Reading the interface of a minibinder against a bacterial DUF6922 protein

The starting design is a 73-residue helical minibinder that lays its first two helices against a mostly helical surface of a bacterial DUF6922 domain-containing protein.

Target sequence: MTRLISQAVNSSMELPDYVTVLFWDYDVSALVWERHRDLIIQRVLASGTWEAVRWLRGRLGDDALRSWLLQHEGRGLSRRQLRFWQLILDLPAQQVAAWLAQPARQIWEGRVQP

Starting design: NSEEEREDALMVRLVRRALRIYRKYPKKFSRDKLEKVIYNRLVKADKDGSISEKELARIVDSDILNLIMGPAQ

Predicted complex (target, then binder):
């Protein structure tokens, strides 16, 4: 009992401040890497400082980060963020181009018609 | 052809040039420092929203030159 509770609290409390600051809309004491991995990765990549990104890369590893981006098709990242990661992590250029060409992204990326 | 394709080509060339410069000057800065400089400029450009890809490329080139010519001079 106590050991399991301690592990859950320690995992939540082991997230660094530059990561937990990204979750102003959640109870950060309940934020656990093992259960909220996708949420943490998504928020850090979308809004994190370089320090948060470095932490994520250290915890996850670049190979796993690359696989995660491929599986999630770069959703929630800007065009510039995706091109950055394409070149740093060697994502396939044609796949990134396909993600960026999706109609939902083009509408979202500032196509406001008068 | 399109403005988006031209801007994508410019961004790709920017980052490739930066990585090529890193290989030439590995004692001047770490890869982490290079990635940080590029990342921070991209994040700032996303927040500003008005900066063109051409202007961003020029600013990043200047940041990289400053990294090369830093305290190791």
């Amino acid at each position: 009992m106590t050991r399991l509770i301690s592990q859950a609290v320690n995992s939540s409390m082991e997230l660094p401040d530059y990561v937990t600051v990204l979750f102003w809309d959640y109870d950060v004491s309940a934020l656990v890497w093992e259960r909220h991995r996708d949420l943490i990765i998504q928020r850090v990549l979308a809004s994190g400082t370089w320090e948060a990104v470095r932490w994520l890369r250290g915890r996850l590893g670049d190979d796993a980060l690359r696989s995660w981006l491929l599986q999630h098709e770069g959703r929630g990242l800007s065009r510039r963020q995706l091109r950055f990661w394409q070149l740093i992590l060697d994502l396939p250029a044609q796949q990134v181009a396909a993600w960026l060409a999706q109609p939902a992204r083009q509408i979202w990326e500032g196509r406001v018609q008068p | 052809n399109s403005e988006e394709e031209r801007e994508d080509a410019l961004m790709v060339r920017l980052v490739r040039r930066a990585l090529r410069i890193y290989r030439k000057y590995p004692k001047k800065f770490s890869r982490d420092k290079l990635e940080k400089v590029i990342y921070n400029r991209l994040v700032k450009a996303d927040k500003d929203g008005s900066i063109s890809e051409k202007e961003l490329a020029r600013i990043v080139d200047s940041d990289i030159l400053n990294l090369i010519m830093g305290p190791a001079q």

Binder helix 1 sets acidic side chains against target R79 and R83, and valines against target L87. Helix 2 covers target W50 and F84, while its acidic residues pair with target R54, R57 and R80. All structures and outcomes here come from comparing computer predictions, not from measurement.

Each trial alters the incumbent, the best design so far. Residues belong to the binder unless marked as the target's.

Q: What does A45W, in helix 2, do?

A: Predicted affinity is about the same, so the incumbent stays. Tryptophan rests against target R80 as alanine does. The backbone hydrogen bond to that arginine disappears, while R31 gains one to the backbone of target I88, perhaps compensating.

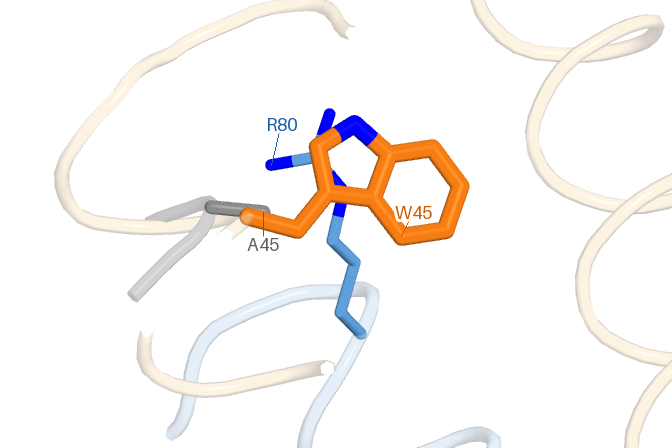
A45W beside target R80, with the old side chain gray, the new one orange and the target blue. These views use one predicted model apiece and draw its polar contacts as dashes; the text goes by what most predictions agree on, which may be fewer bonds.

Q: How does N40D, in the same helix, fare?

A: It is predicted to bind better and is carried forward. Both side chains only graze target W50, so direct contacts do not explain the gain. Elsewhere, V12 reaches target R83 and L42 reaches target Q81, though A45 loses its backbone hydrogen bond. Extra negative charge may suit this arginine-rich site.

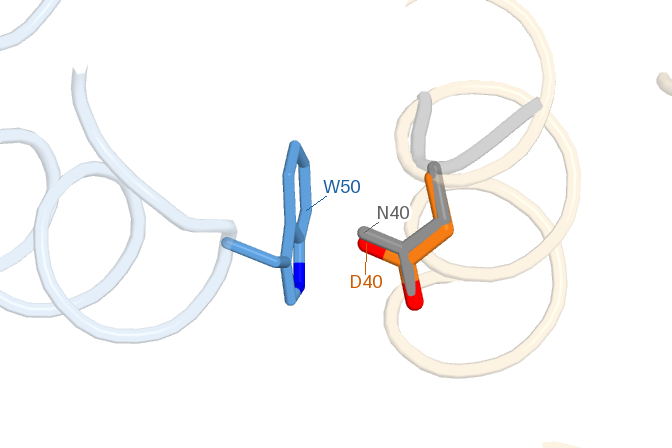
N40D with target W50.

Q: What if helix 2 takes D32S and K36V together?

A: The pair underperforms badly in silico and is dropped. Short, neutral serine loses aspartate's hydrogen bond to target W50 and salt bridge with target R54, while valine still meets W50. The lost polar links are a plausible cause, but neither mutation is tested alone.

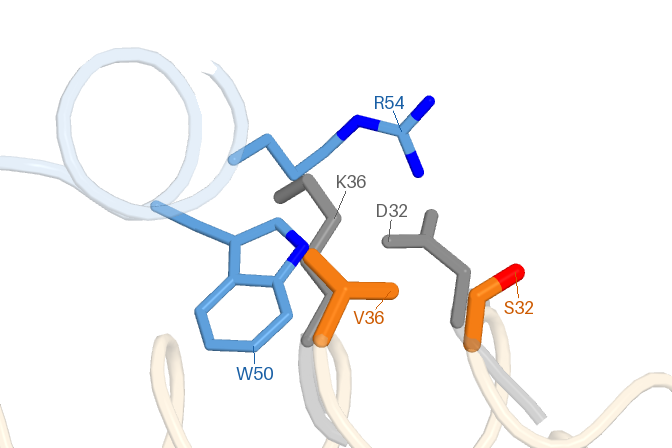
D32S and K36V with target W50 and R54.

Q: What follows from V12E in helix 1?

A: Predicted affinity is far lower. Valine nestles against target R83 and L87, whereas glutamate only brushes L87 and forms no salt bridge with the arginine. A charged group probably fits poorly beside that greasy leucine.

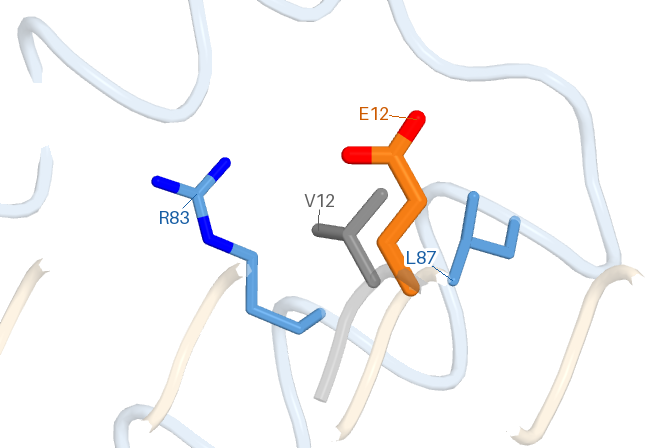
V12E with target R83 and L87.

Q: How does K36F, in helix 2, compare with the incumbent?

A: It is predicted to bind much worse. Phenylalanine lies against target W50 just as lysine does, but M11 loses touch with target R83 and L42 with target Q81. The rigid ring may shift how the binder sits.

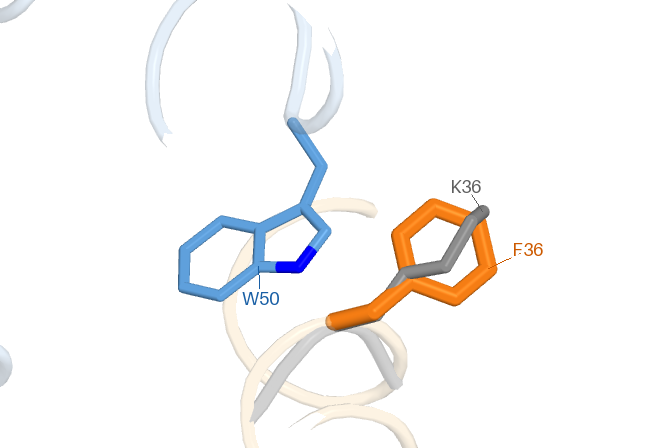
K36F with target W50.

Q: And K36W at the same position?

A: This mutation also underperforms by a wide margin in silico. Contact with target W50 persists, yet M11 and V12 come away from target R83, and R16 from target L87. Both aromatic replacements seem to unsettle distant packing that slender, flexible lysine allows.

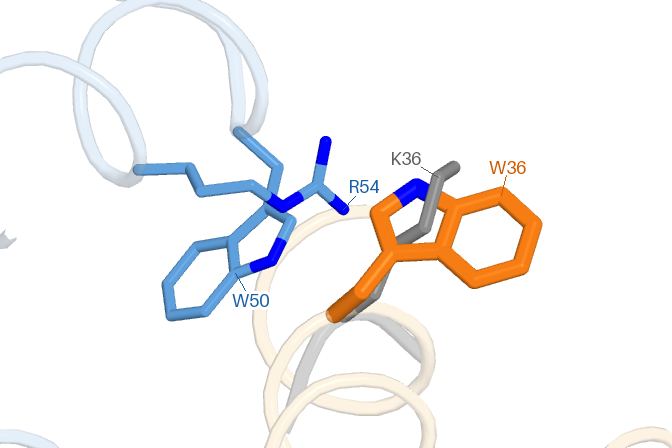
K36W with target W50 and R54.

Q: What happens with R16Y in helix 1?

A: Predicted affinity is lower, and arginine stays. Arginine leans on target L87, which tyrosine hardly reaches. Its flexible hydrocarbon stem probably follows the leucine's surface more easily than a stiff ring can.

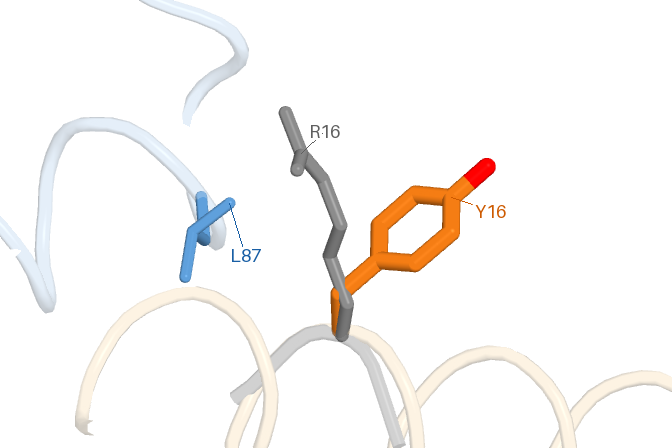
R16Y with target L87.

Q: What about I38Y in helix 2 combined with E53K in helix 3?

A: The combination is predicted to bind far worse. Tyrosine keeps isoleucine's contact with target F84, but lysine gives up glutamate's salt bridge with target R80 and finds no lasting partner. Crowding by the ring or repulsion between positive charges could be responsible; this trial cannot separate them.

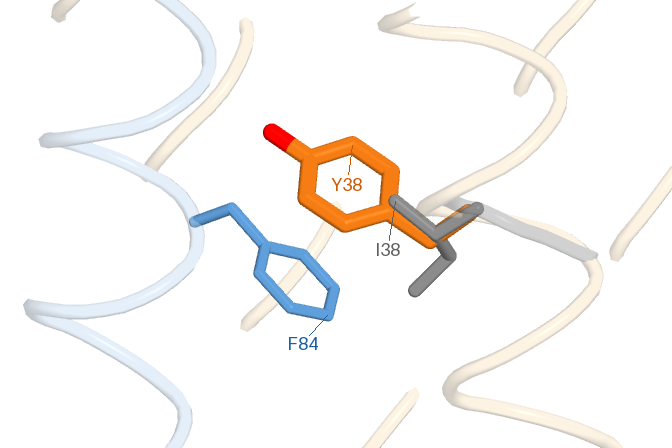
I38Y with target F84.

Q: How does the design respond to Y39R in helix 2?

A: It underperforms heavily in silico. Tyrosine sits among target T49, W50, V53 and F84 and hydrogen-bonds to the backbone of target G48. Arginine bonds to the target backbone at V44, L45 and G48, but loses the packing with T49 and V53. The added hydrogen bonds apparently cannot pay for putting a charge in a largely nonpolar pocket.

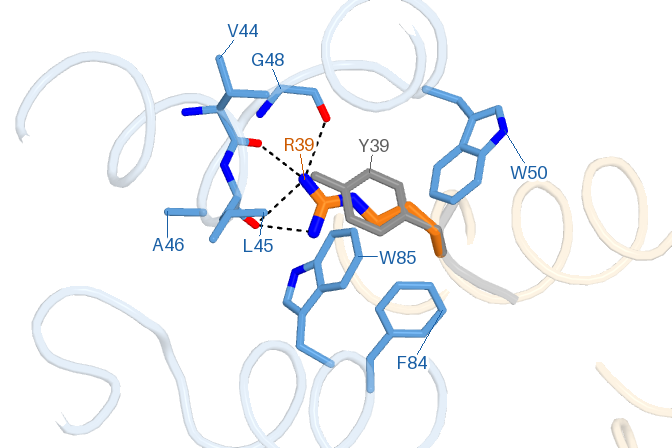
Y39R with target V44, L45, A46, G48, W50, F84 and W85.

Q: What do E35W and L42Y, both in helix 2, do together?

A: Predicted affinity is lower, so neither is kept. Tryptophan still touches target W50 and I88 but cannot reproduce glutamate's salt bridge with target R57. Tyrosine at 42 gains a backbone hydrogen bond to target R80 while shedding leucine's contacts with target Q81 and F84. Either loss could matter.

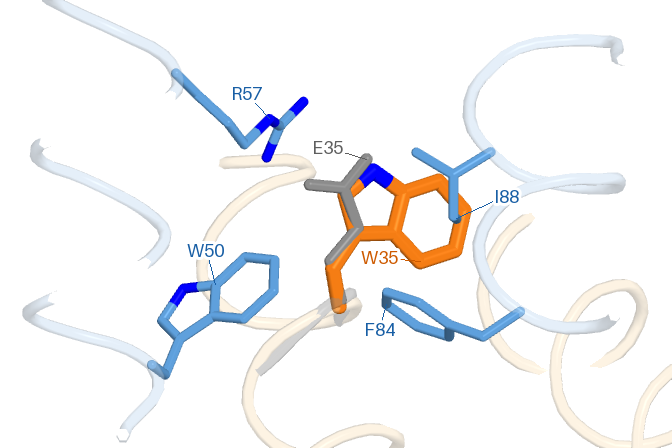
E35W with target W50, R57, F84 and I88.

Q: What comes of V15I in helix 1 with G49S in the loop after helix 2?

A: The pair outperforms the incumbent in silico and replaces it. Valine meets only target L87, whereas isoleucine, one carbon larger, also reaches target R83 and F84. Position 49 makes no consistent contact as glycine or serine. Fuller hydrophobic packing is a reasonable explanation, though an effect of serine on the loop cannot be excluded.

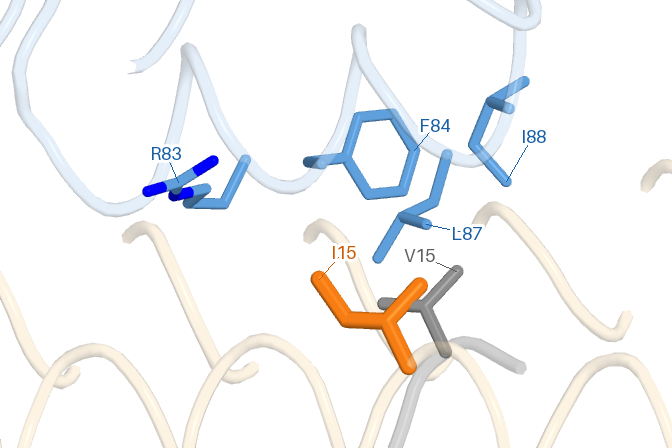
V15I with target R83, F84, L87 and I88.

Q: How do K36R and A45M fare together in helix 2?

A: They are predicted to bind worse and are set aside. Arginine keeps the contact with target W50 and adds a salt bridge with target E51. Methionine, however, loses alanine's backbone hydrogen bond and close fit to target R80, and I15 slips off target R83 and F84. The new salt bridge seems not to offset these losses, whichever mutation causes them.

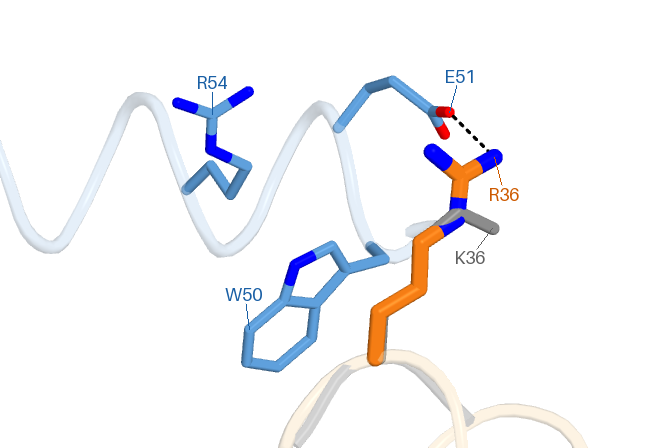
K36R with target W50, E51 and R54.

Q: What is the effect of D8Y in helix 1?

A: Predicted affinity is much lower. Aspartate lies against target R79 and R83 and forms a salt bridge with the latter. Tyrosine still touches R83 but has no charge to pair with it, which probably accounts for the drop.

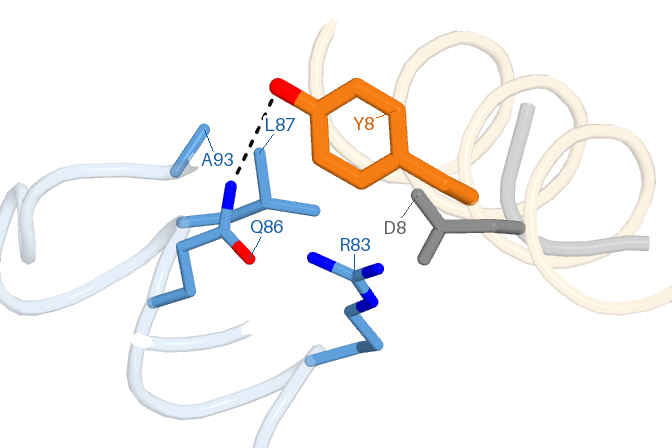
D8Y, with the old binder laid onto the new pose, beside target R83, Q86, L87 and A93.

Q: Where does E53N, in helix 3, leave the design?

A: It is predicted to bind better and becomes the incumbent. The salt bridge with target R80 turns into a hydrogen bond, while Y39 and L42 pick up target Q81 and E4 settles against target R79. A shorter, neutral partner may hold the arginine while letting the helices seat better. Lysine, tried earlier, offered no such link.

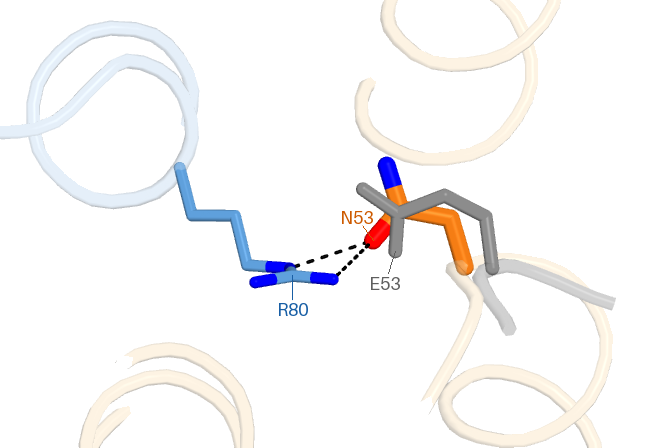
E53N with target R80.

Q: What does D46Y do, late in helix 2?

A: In silico, it underperforms severely. Aspartate hydrogen-bonds to target S78 and forms a salt bridge with target R80, whereas tyrosine merely rests on the arginine. Y39 also loses its links to target L45, Q81 and W85. A compact carboxylate appears better matched to this polar spot.

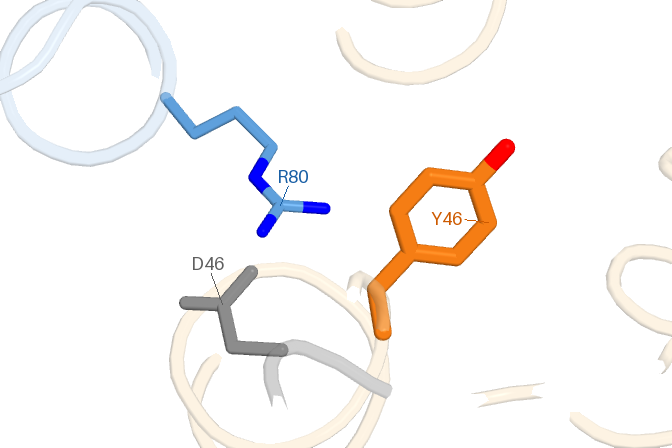
D46Y, with the old binder laid onto the new pose, beside target R80.

Q: How does E4D, early in helix 1, compare?

A: Predicted affinity is essentially unchanged, and the incumbent keeps glutamate. The shorter aspartate retains the salt bridge with target R79 but loses the one with target R111 and the hydrogen bond to target Q106. It also no longer sits near the like charge of target E109, which may balance the cost.

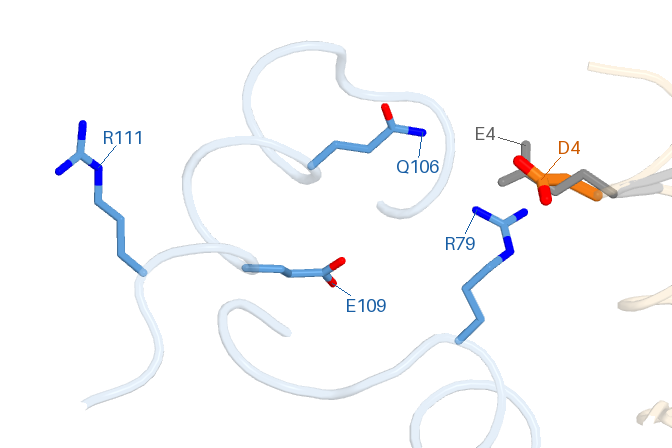
E4D with target R79, Q106, E109 and R111.

The top-ranked variant carries V15I, N40D, G49S and E53N. It is predicted to bind far better than the start, and its interface is modelled with confidence.

Final design: NSEEEREDALMVRLIRRALRIYRKYPKKFSRDKLEKVIYDRLVKADKDSSISNKELARIVDSDILNLIMGPAQ

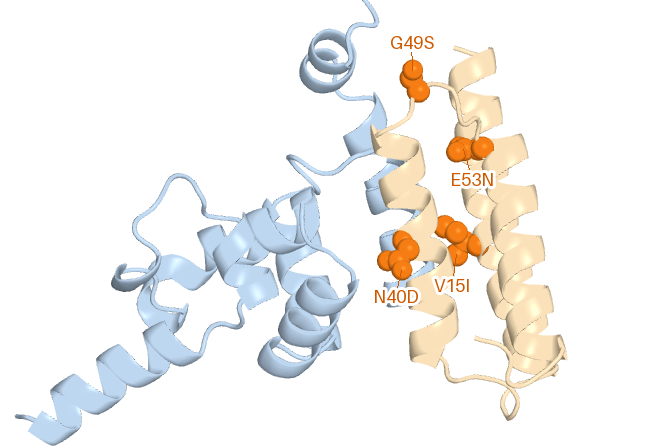
The whole final complex, with the target pale blue, the binder pale orange and side chains that differ from the start as orange spheres.

Against this target, the predictions favor a close-fitting hydrophobic center bordered by acidic and polar partners for its arginines. The center uses aliphatic side chains, V12, I15, I38 and L42, over target F84 and L87, with Y39 supplying both a ring and hydrogen bonds beside target W50. Long, flexible R16 and K36 lie along target L87 and W50 respectively.

Around that center, the predictions favor aspartate at 8 for target R79 and R83, and at 46 for target S78 and R80. D32 and E35 pair with target R54 and R57, though their importance is inferred only from paired mutations. Position 4 accepts either acid, position 40 does better with aspartate, and position 53 does best with neutral, hydrogen-bonding asparagine. The changes to avoid are charges in the nonpolar center, as at 12 and 39, and aromatic rings at 8, 16, 36 or 46, where they replace a salt-bridging acid or a flexible side chain.